Antibody Fv design against a Flavobacterium toxin

The site on this Flavobacterium toxin posed a problem of mixed chemistry. Its largely helical surface set acidic and polar side chains among aromatic and aliphatic ones, so a binder had to cover nonpolar patches without stranding groups that need water or a hydrogen-bond partner. Every structure and binding outcome here came from computation, and none was measured.

Target sequence: MKYRITEAAYNDLSDIYLYTFQNWSENQASKYFESIIEEIQLFSENPEKAKPMPKVGADFFYFRALSHYVFFKKNRETIEVVRILHKMMDFSQHLE

Starting Fv: VH: QVQLQESGPGLVKPSQTLSLTCSFSGFSYSKYYYRNGWIRQPSGKGLEWLAYINNLDTTGYNPSLKSRLTISKDTSKNQVSLKITSVTAADTAVYFCARSKIVFLFYWGQGTLVTVSS VL: DIQMTQSTSSLSASVGDRVTITCRASQRIRYYLAWYQQKPGKAVKLLIYYTNQLRSGVPSRFSGSGSGTDYTLTISSLQQEDFATYFCQQVYSTPYTFGQGTKLEIK

Binder residues are marked heavy or light and numbered sequentially along each chain. Each step was compared with the incumbent, the best design up to that point.

Step 1. Heavy K31H, in CDR-H1, left computed binding about level. Histidine lay against the target's Glu34, as lysine had, and added a hydrogen bond to it. That bond brought no evident benefit, and the starting design remained the incumbent.

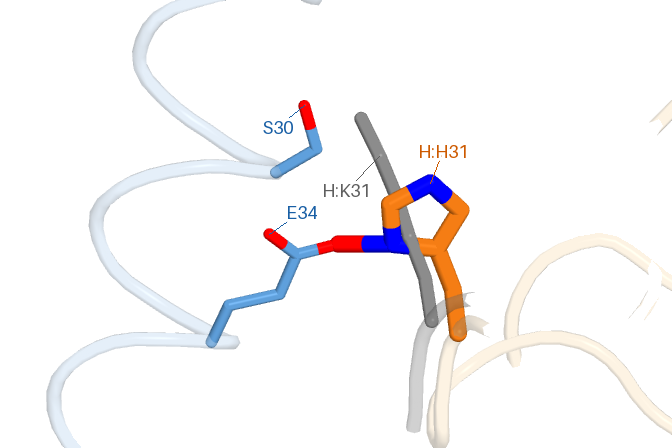
Heavy K31H beside target Ser30 and Glu34, with the old side chain in gray, the new one in orange and target residues in blue. Here and below, any dashes link polar atoms that lie close in one sampled model; only those that persist from model to model count as bonds in the text.

Step 2. With light Q53N, in CDR-L2, predicted affinity decreased sharply. Glutamine had only grazed the target's Phe21 and Gln22, yet shortening it by a methylene left a design that could not be placed reliably on the toxin. Such faint contacts did not explain so large a loss, and glutamine stayed.

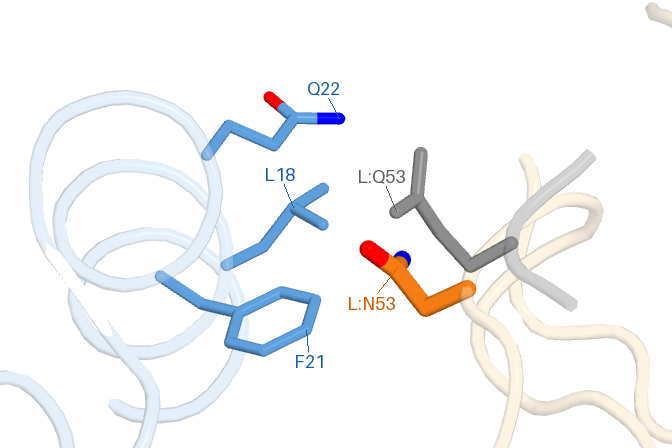
Light Q53N with target Leu18, Phe21 and Gln22.

Step 3. With heavy V103K, in CDR-H3, predicted affinity increased sharply. Valine had simply rested against the target's Tyr10. Lysine kept that contact while forming a salt bridge to Glu7 and a hydrogen bond to Asn11, probably because its long hydrocarbon stem could cover the ring and still carry an amine to polar partners. Elsewhere, light Tyr31 engaged target Asp15 and Leu18, while heavy Ile102 lost its backbone hydrogen bond to Tyr10. This design became the incumbent.

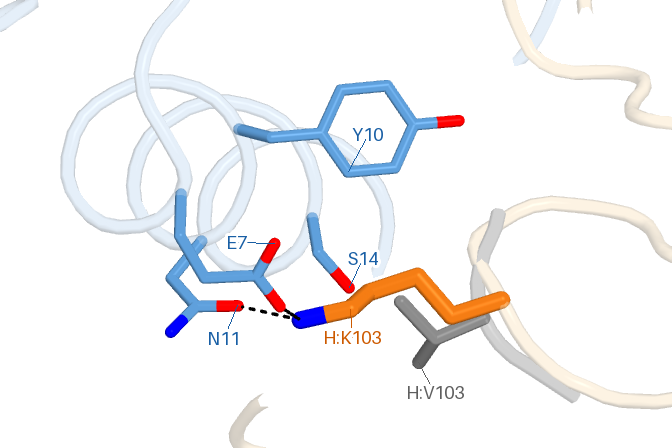
Heavy V103K with target Glu7, Tyr10, Asn11 and Ser14.

Step 4. Heavy K101Q, also in CDR-H3, was predicted to bind worse and was dropped. Lysine's salt bridge to target Glu26 gave way to hydrogen bonds with Tyr10 and Ser30 and packing against Ser30 and Phe33. The charge pair was apparently worth more than the neutral contacts that replaced it.

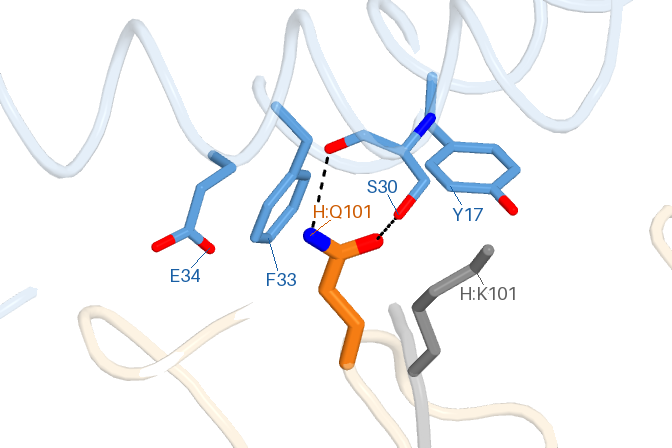
Heavy K101Q with target Tyr17, Ser30, Phe33 and Glu34, the old binder laid onto the new pose.

Step 5. Light R30F, in CDR-L1, made little difference to computed binding and was not kept. Arginine's salt bridge to target Asp15 disappeared, and phenylalanine found no lasting partner. New contacts from heavy Tyr33 to target Tyr17 and Ser30, and from heavy Ile102 to Leu18, may have compensated.

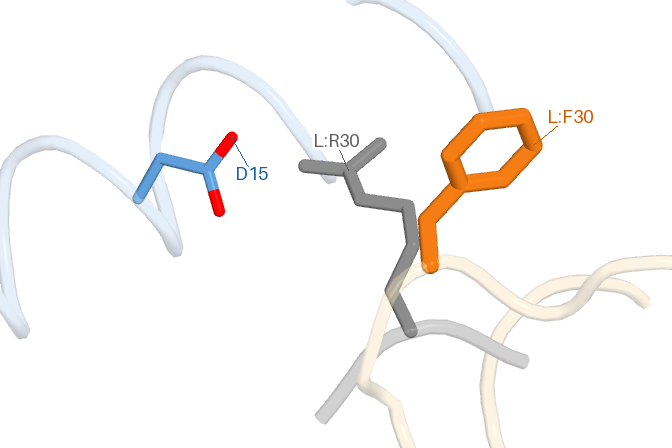
Light R30F with target Asp15.

Step 6. Heavy K103T underperformed the incumbent by a wide margin in silico. Threonine still touched the target's Tyr10, but the links to Glu7 and Asn11 were gone. A short, neutral side chain seemed unable to stand in for lysine even with a hydroxyl, and lysine stayed.

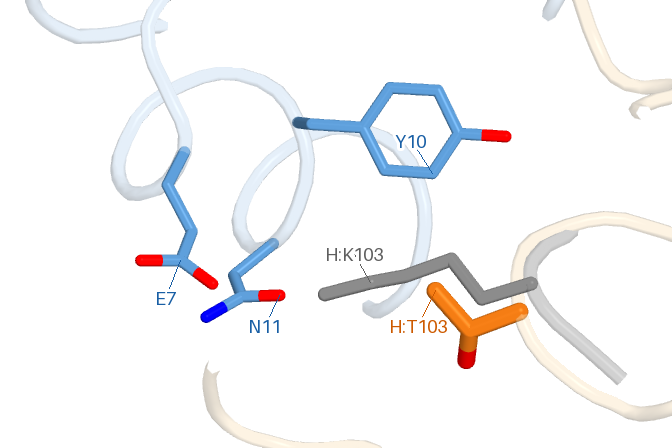
Heavy K103T with target Glu7, Tyr10 and Asn11.

Step 7. The framework mutation light Y49K was computed to be neutral. Tyrosine and lysine alike only skimmed the target's Phe21, suggesting a position too peripheral for the exchange of a ring for a charge to matter. The incumbent stood.

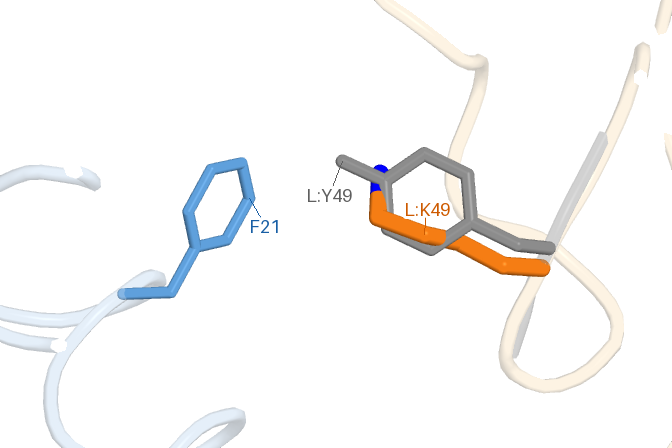
Light Y49K with target Phe21.

Step 8. After light Y50F, in CDR-L2, predicted affinity held steady. Removing the hydroxyl erased the hydrogen bonds to the side chain and backbone of target Ser14, but the ring lay against Ser14 and stayed on Leu18. Those bonds may have done little more than repay the cost of displacing water. Tyrosine was retained.

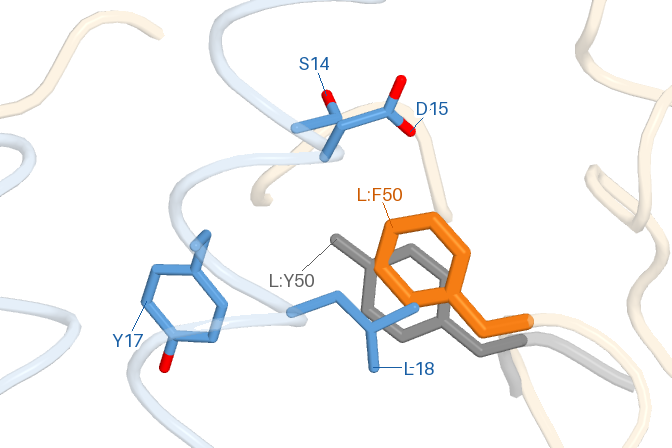
Light Y50F with target Ser14, Asp15, Tyr17 and Leu18.

Step 9. Light Y32I, in CDR-L1, sent computed binding down steeply and was discarded. Tyrosine had hydrogen-bonded to target Asp15 and the Asn11 backbone while covering Asn11 and Ser14. Isoleucine kept only the packing against Asn11, and neighboring light Tyr31 lost its hold on Asp15 and Leu18. A branched hydrocarbon plausibly suited this polar patch poorly.

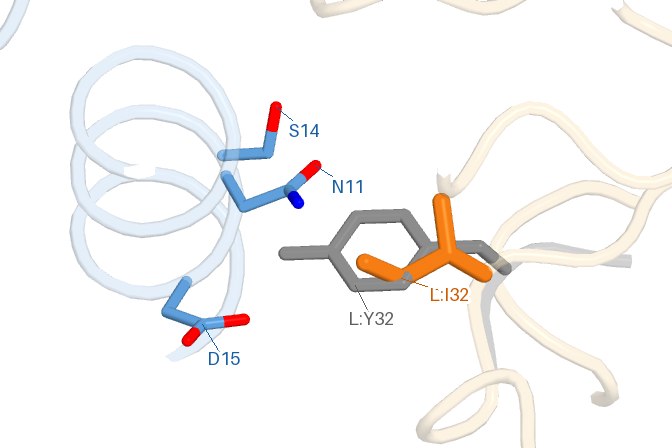
Light Y32I with target Asn11, Ser14 and Asp15.

Step 10. Heavy K103I was computed to be strongly unfavorable. The Fv adopted a different pose, in which isoleucine merely brushed target Tyr17 and made none of lysine's contacts with Glu7, Tyr10 or Asn11. Hydrophobic bulk appeared to be no substitute for reach and charge, and the incumbent stood.

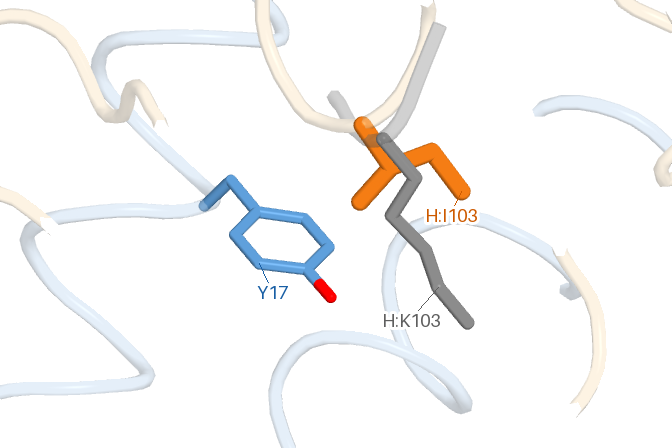
Heavy K103I with target Tyr17, the old binder laid onto the new pose.

Step 11. Heavy K31V lowered predicted affinity and was set aside. Valine sat against target Glu34, which the incumbent's lysine scarcely reached, while light Tyr31 lost its contacts with Asp15 and Leu18. A purely nonpolar group beside a carboxylate may have been less welcome than lysine or histidine.

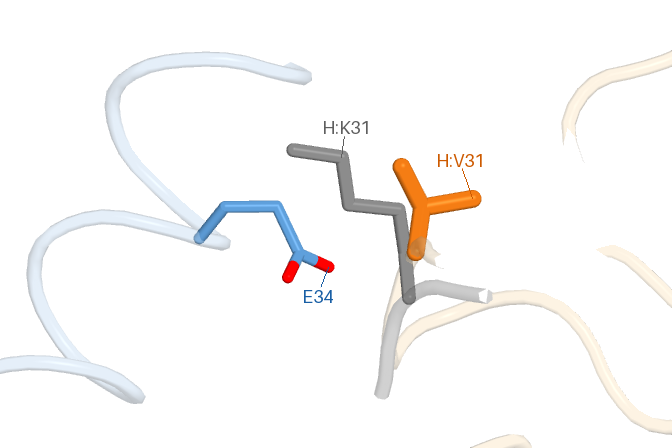
Heavy K31V with target Glu34.

Step 12. Heavy N54D, in CDR-H2, raised predicted affinity and joined V103K in the incumbent. Neither asparagine nor aspartate held a persistent contact with the toxin, so no direct interaction explained the gain. Heavy Ser100 and the heavy Lys103 backbone gained hydrogen bonds to target Tyr10, while light Tyr31 released Asp15 and Leu18, hinting at an indirect adjustment of the loops.

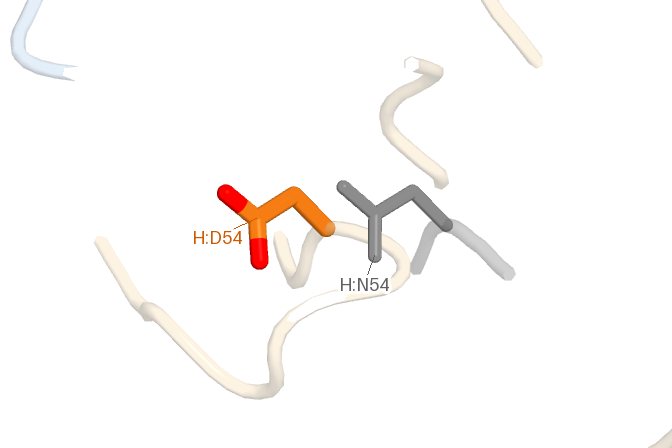
Heavy N54D, with no target residue near enough to be drawn.

Step 13. Heavy R35W, in CDR-H1, underperformed in silico, so arginine stayed. Tryptophan preserved the packing against target Tyr10 but could not replace arginine's salt bridge to Glu7, and heavy Lys103 lost its own bridge to that residue. Depriving Glu7 of these positive partners probably outweighed new CDR-H2 contacts with target Arg4 and Ile5.

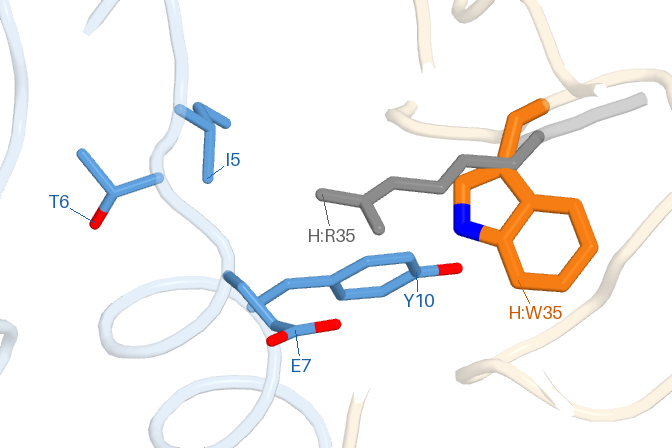
Heavy R35W with target Ile5, Thr6, Glu7 and Tyr10.

Step 14. Heavy N36F, the next position along, was predicted to bind about as well as the incumbent. Neither side chain engaged the toxin consistently, and the added ring left the other contacts unaltered. It was not carried forward.

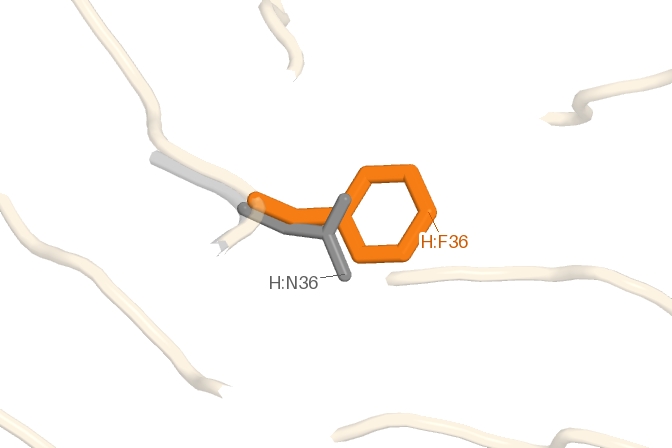
Heavy N36F, with no target residue near enough to be drawn.

Step 15. With heavy K103V, a return to the starting residue, computed binding went down. Valine touched target Tyr10 and Ser14 but gave up the Glu7 salt bridge, the Asn11 contacts and the backbone hydrogen bond to Tyr10. Lysine's advantage thus persisted alongside heavy Asp54, and it was retained.

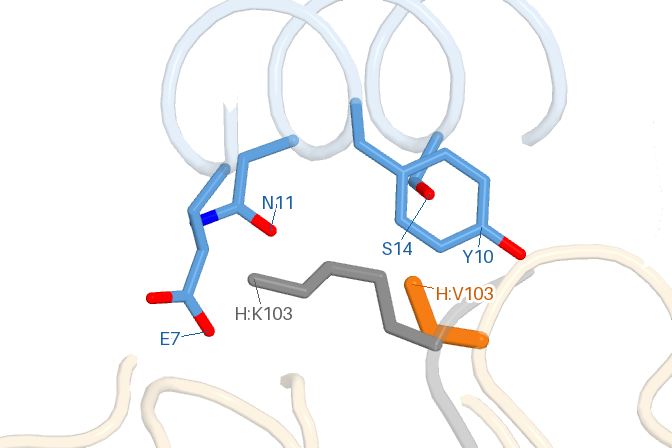
Heavy K103V with target Glu7, Tyr10, Asn11 and Ser14.

Step 16. Heavy K31H, now on the newer incumbent, again left predicted affinity essentially unchanged. Lysine had lightly touched target Ile37, whereas histidine leaned on Glu38. The shifting partners suggested a loosely held edge position, and the mutation was not adopted.

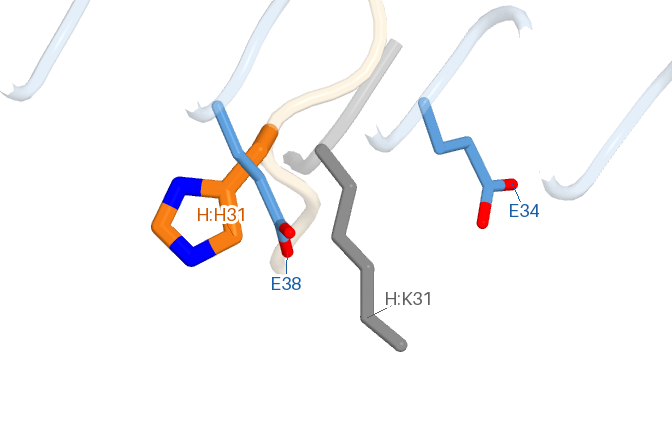
Heavy K31H with target Glu34 and Glu38.

Step 17. Heavy T58I, in CDR-H2, roughly matched the incumbent in silico. Isoleucine turned threonine's glancing contact with target Arg4 into closer packing, but extra nonpolar surface there apparently offered little. Threonine stayed.

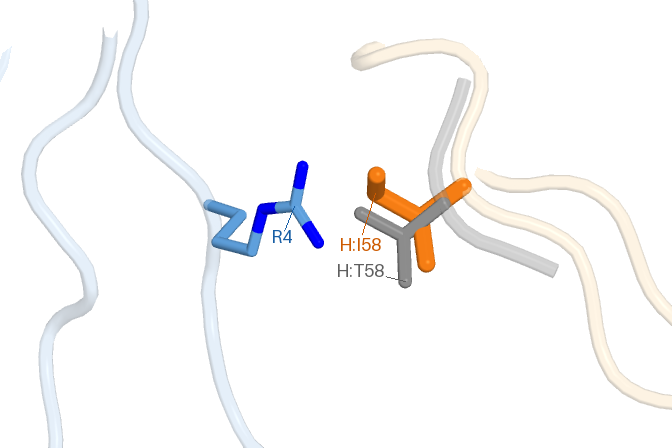
Heavy T58I with target Arg4.

Step 18. Light Y32D was computed to be about neutral and was not kept. Aspartate made none of tyrosine's contacts with target Asn11 and Asp15, and heavy Lys103 lost its Glu7 salt bridge. New contacts may have compensated: heavy Tyr52 with Glu7, light Tyr31 with Leu18, and light Tyr49 with Phe21. The contrast with isoleucine could reflect polarity, although the incumbent had also changed since that step.

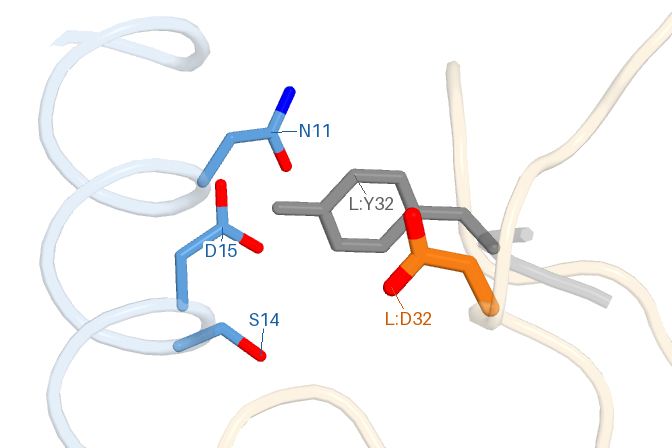
Light Y32D with target Asn11, Ser14 and Asp15.

The best design overall carried heavy N54D/V103K. It was predicted to bind far better than the start, with a confidently modelled interface.

Final Fv: VH: QVQLQESGPGLVKPSQTLSLTCSFSGFSYSKYYYRNGWIRQPSGKGLEWLAYIDNLDTTGYNPSLKSRLTISKDTSKNQVSLKITSVTAADTAVYFCARSKIKFLFYWGQGTLVTVSS VL: DIQMTQSTSSLSASVGDRVTITCRASQRIRYYLAWYQQKPGKAVKLLIYYTNQLRSGVPSRFSGSGSGTDYTLTISSLQQEDFATYFCQQVYSTPYTFGQGTKLEIK

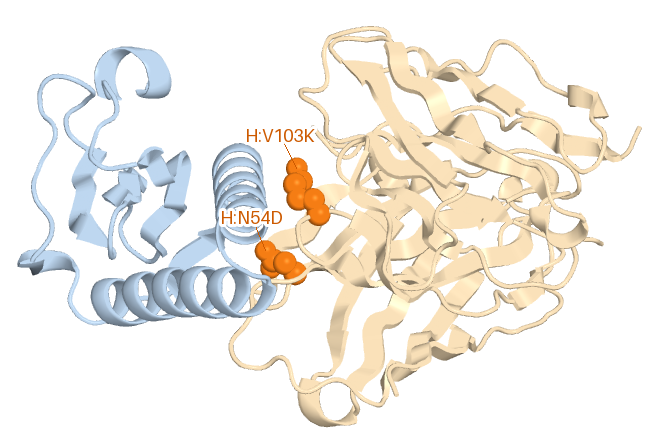
The whole final complex, with the target in pale blue, the binder in pale orange and the side chains changed by heavy N54D/V103K as orange spheres.

For this target, the predictions favored long, positively charged side chains that combined packing with a salt bridge. Heavy Lys103 was the clearest case, lying across target Tyr10 and reaching Glu7 and Asn11. Heavy Arg35 served the same Tyr10 and Glu7 patch, and heavy Lys101 met Tyr17 and Glu26. Heavy Asp54 was also favored, for reasons that remained unclear. Heavy Tyr32, Tyr33, Leu56 and Ile102 supplied further packing, though none was varied. On the light chain, the predictions supported keeping Gln53 near target Leu18 and a polar residue at position 32, where tyrosine bonded to Asn11 and Asp15 but aspartate was tolerated.

They argued against valine, threonine or isoleucine at heavy 103, the neutral replacements tried at heavy 35 and 101, valine at heavy 31, isoleucine at light 32 and asparagine at light 53. Not every polar contact proved necessary, since the light Arg30 salt bridge and the light Tyr50 hydroxyl were each lost at little computed cost. Added packing at heavy 31 or 58 brought no predicted gain.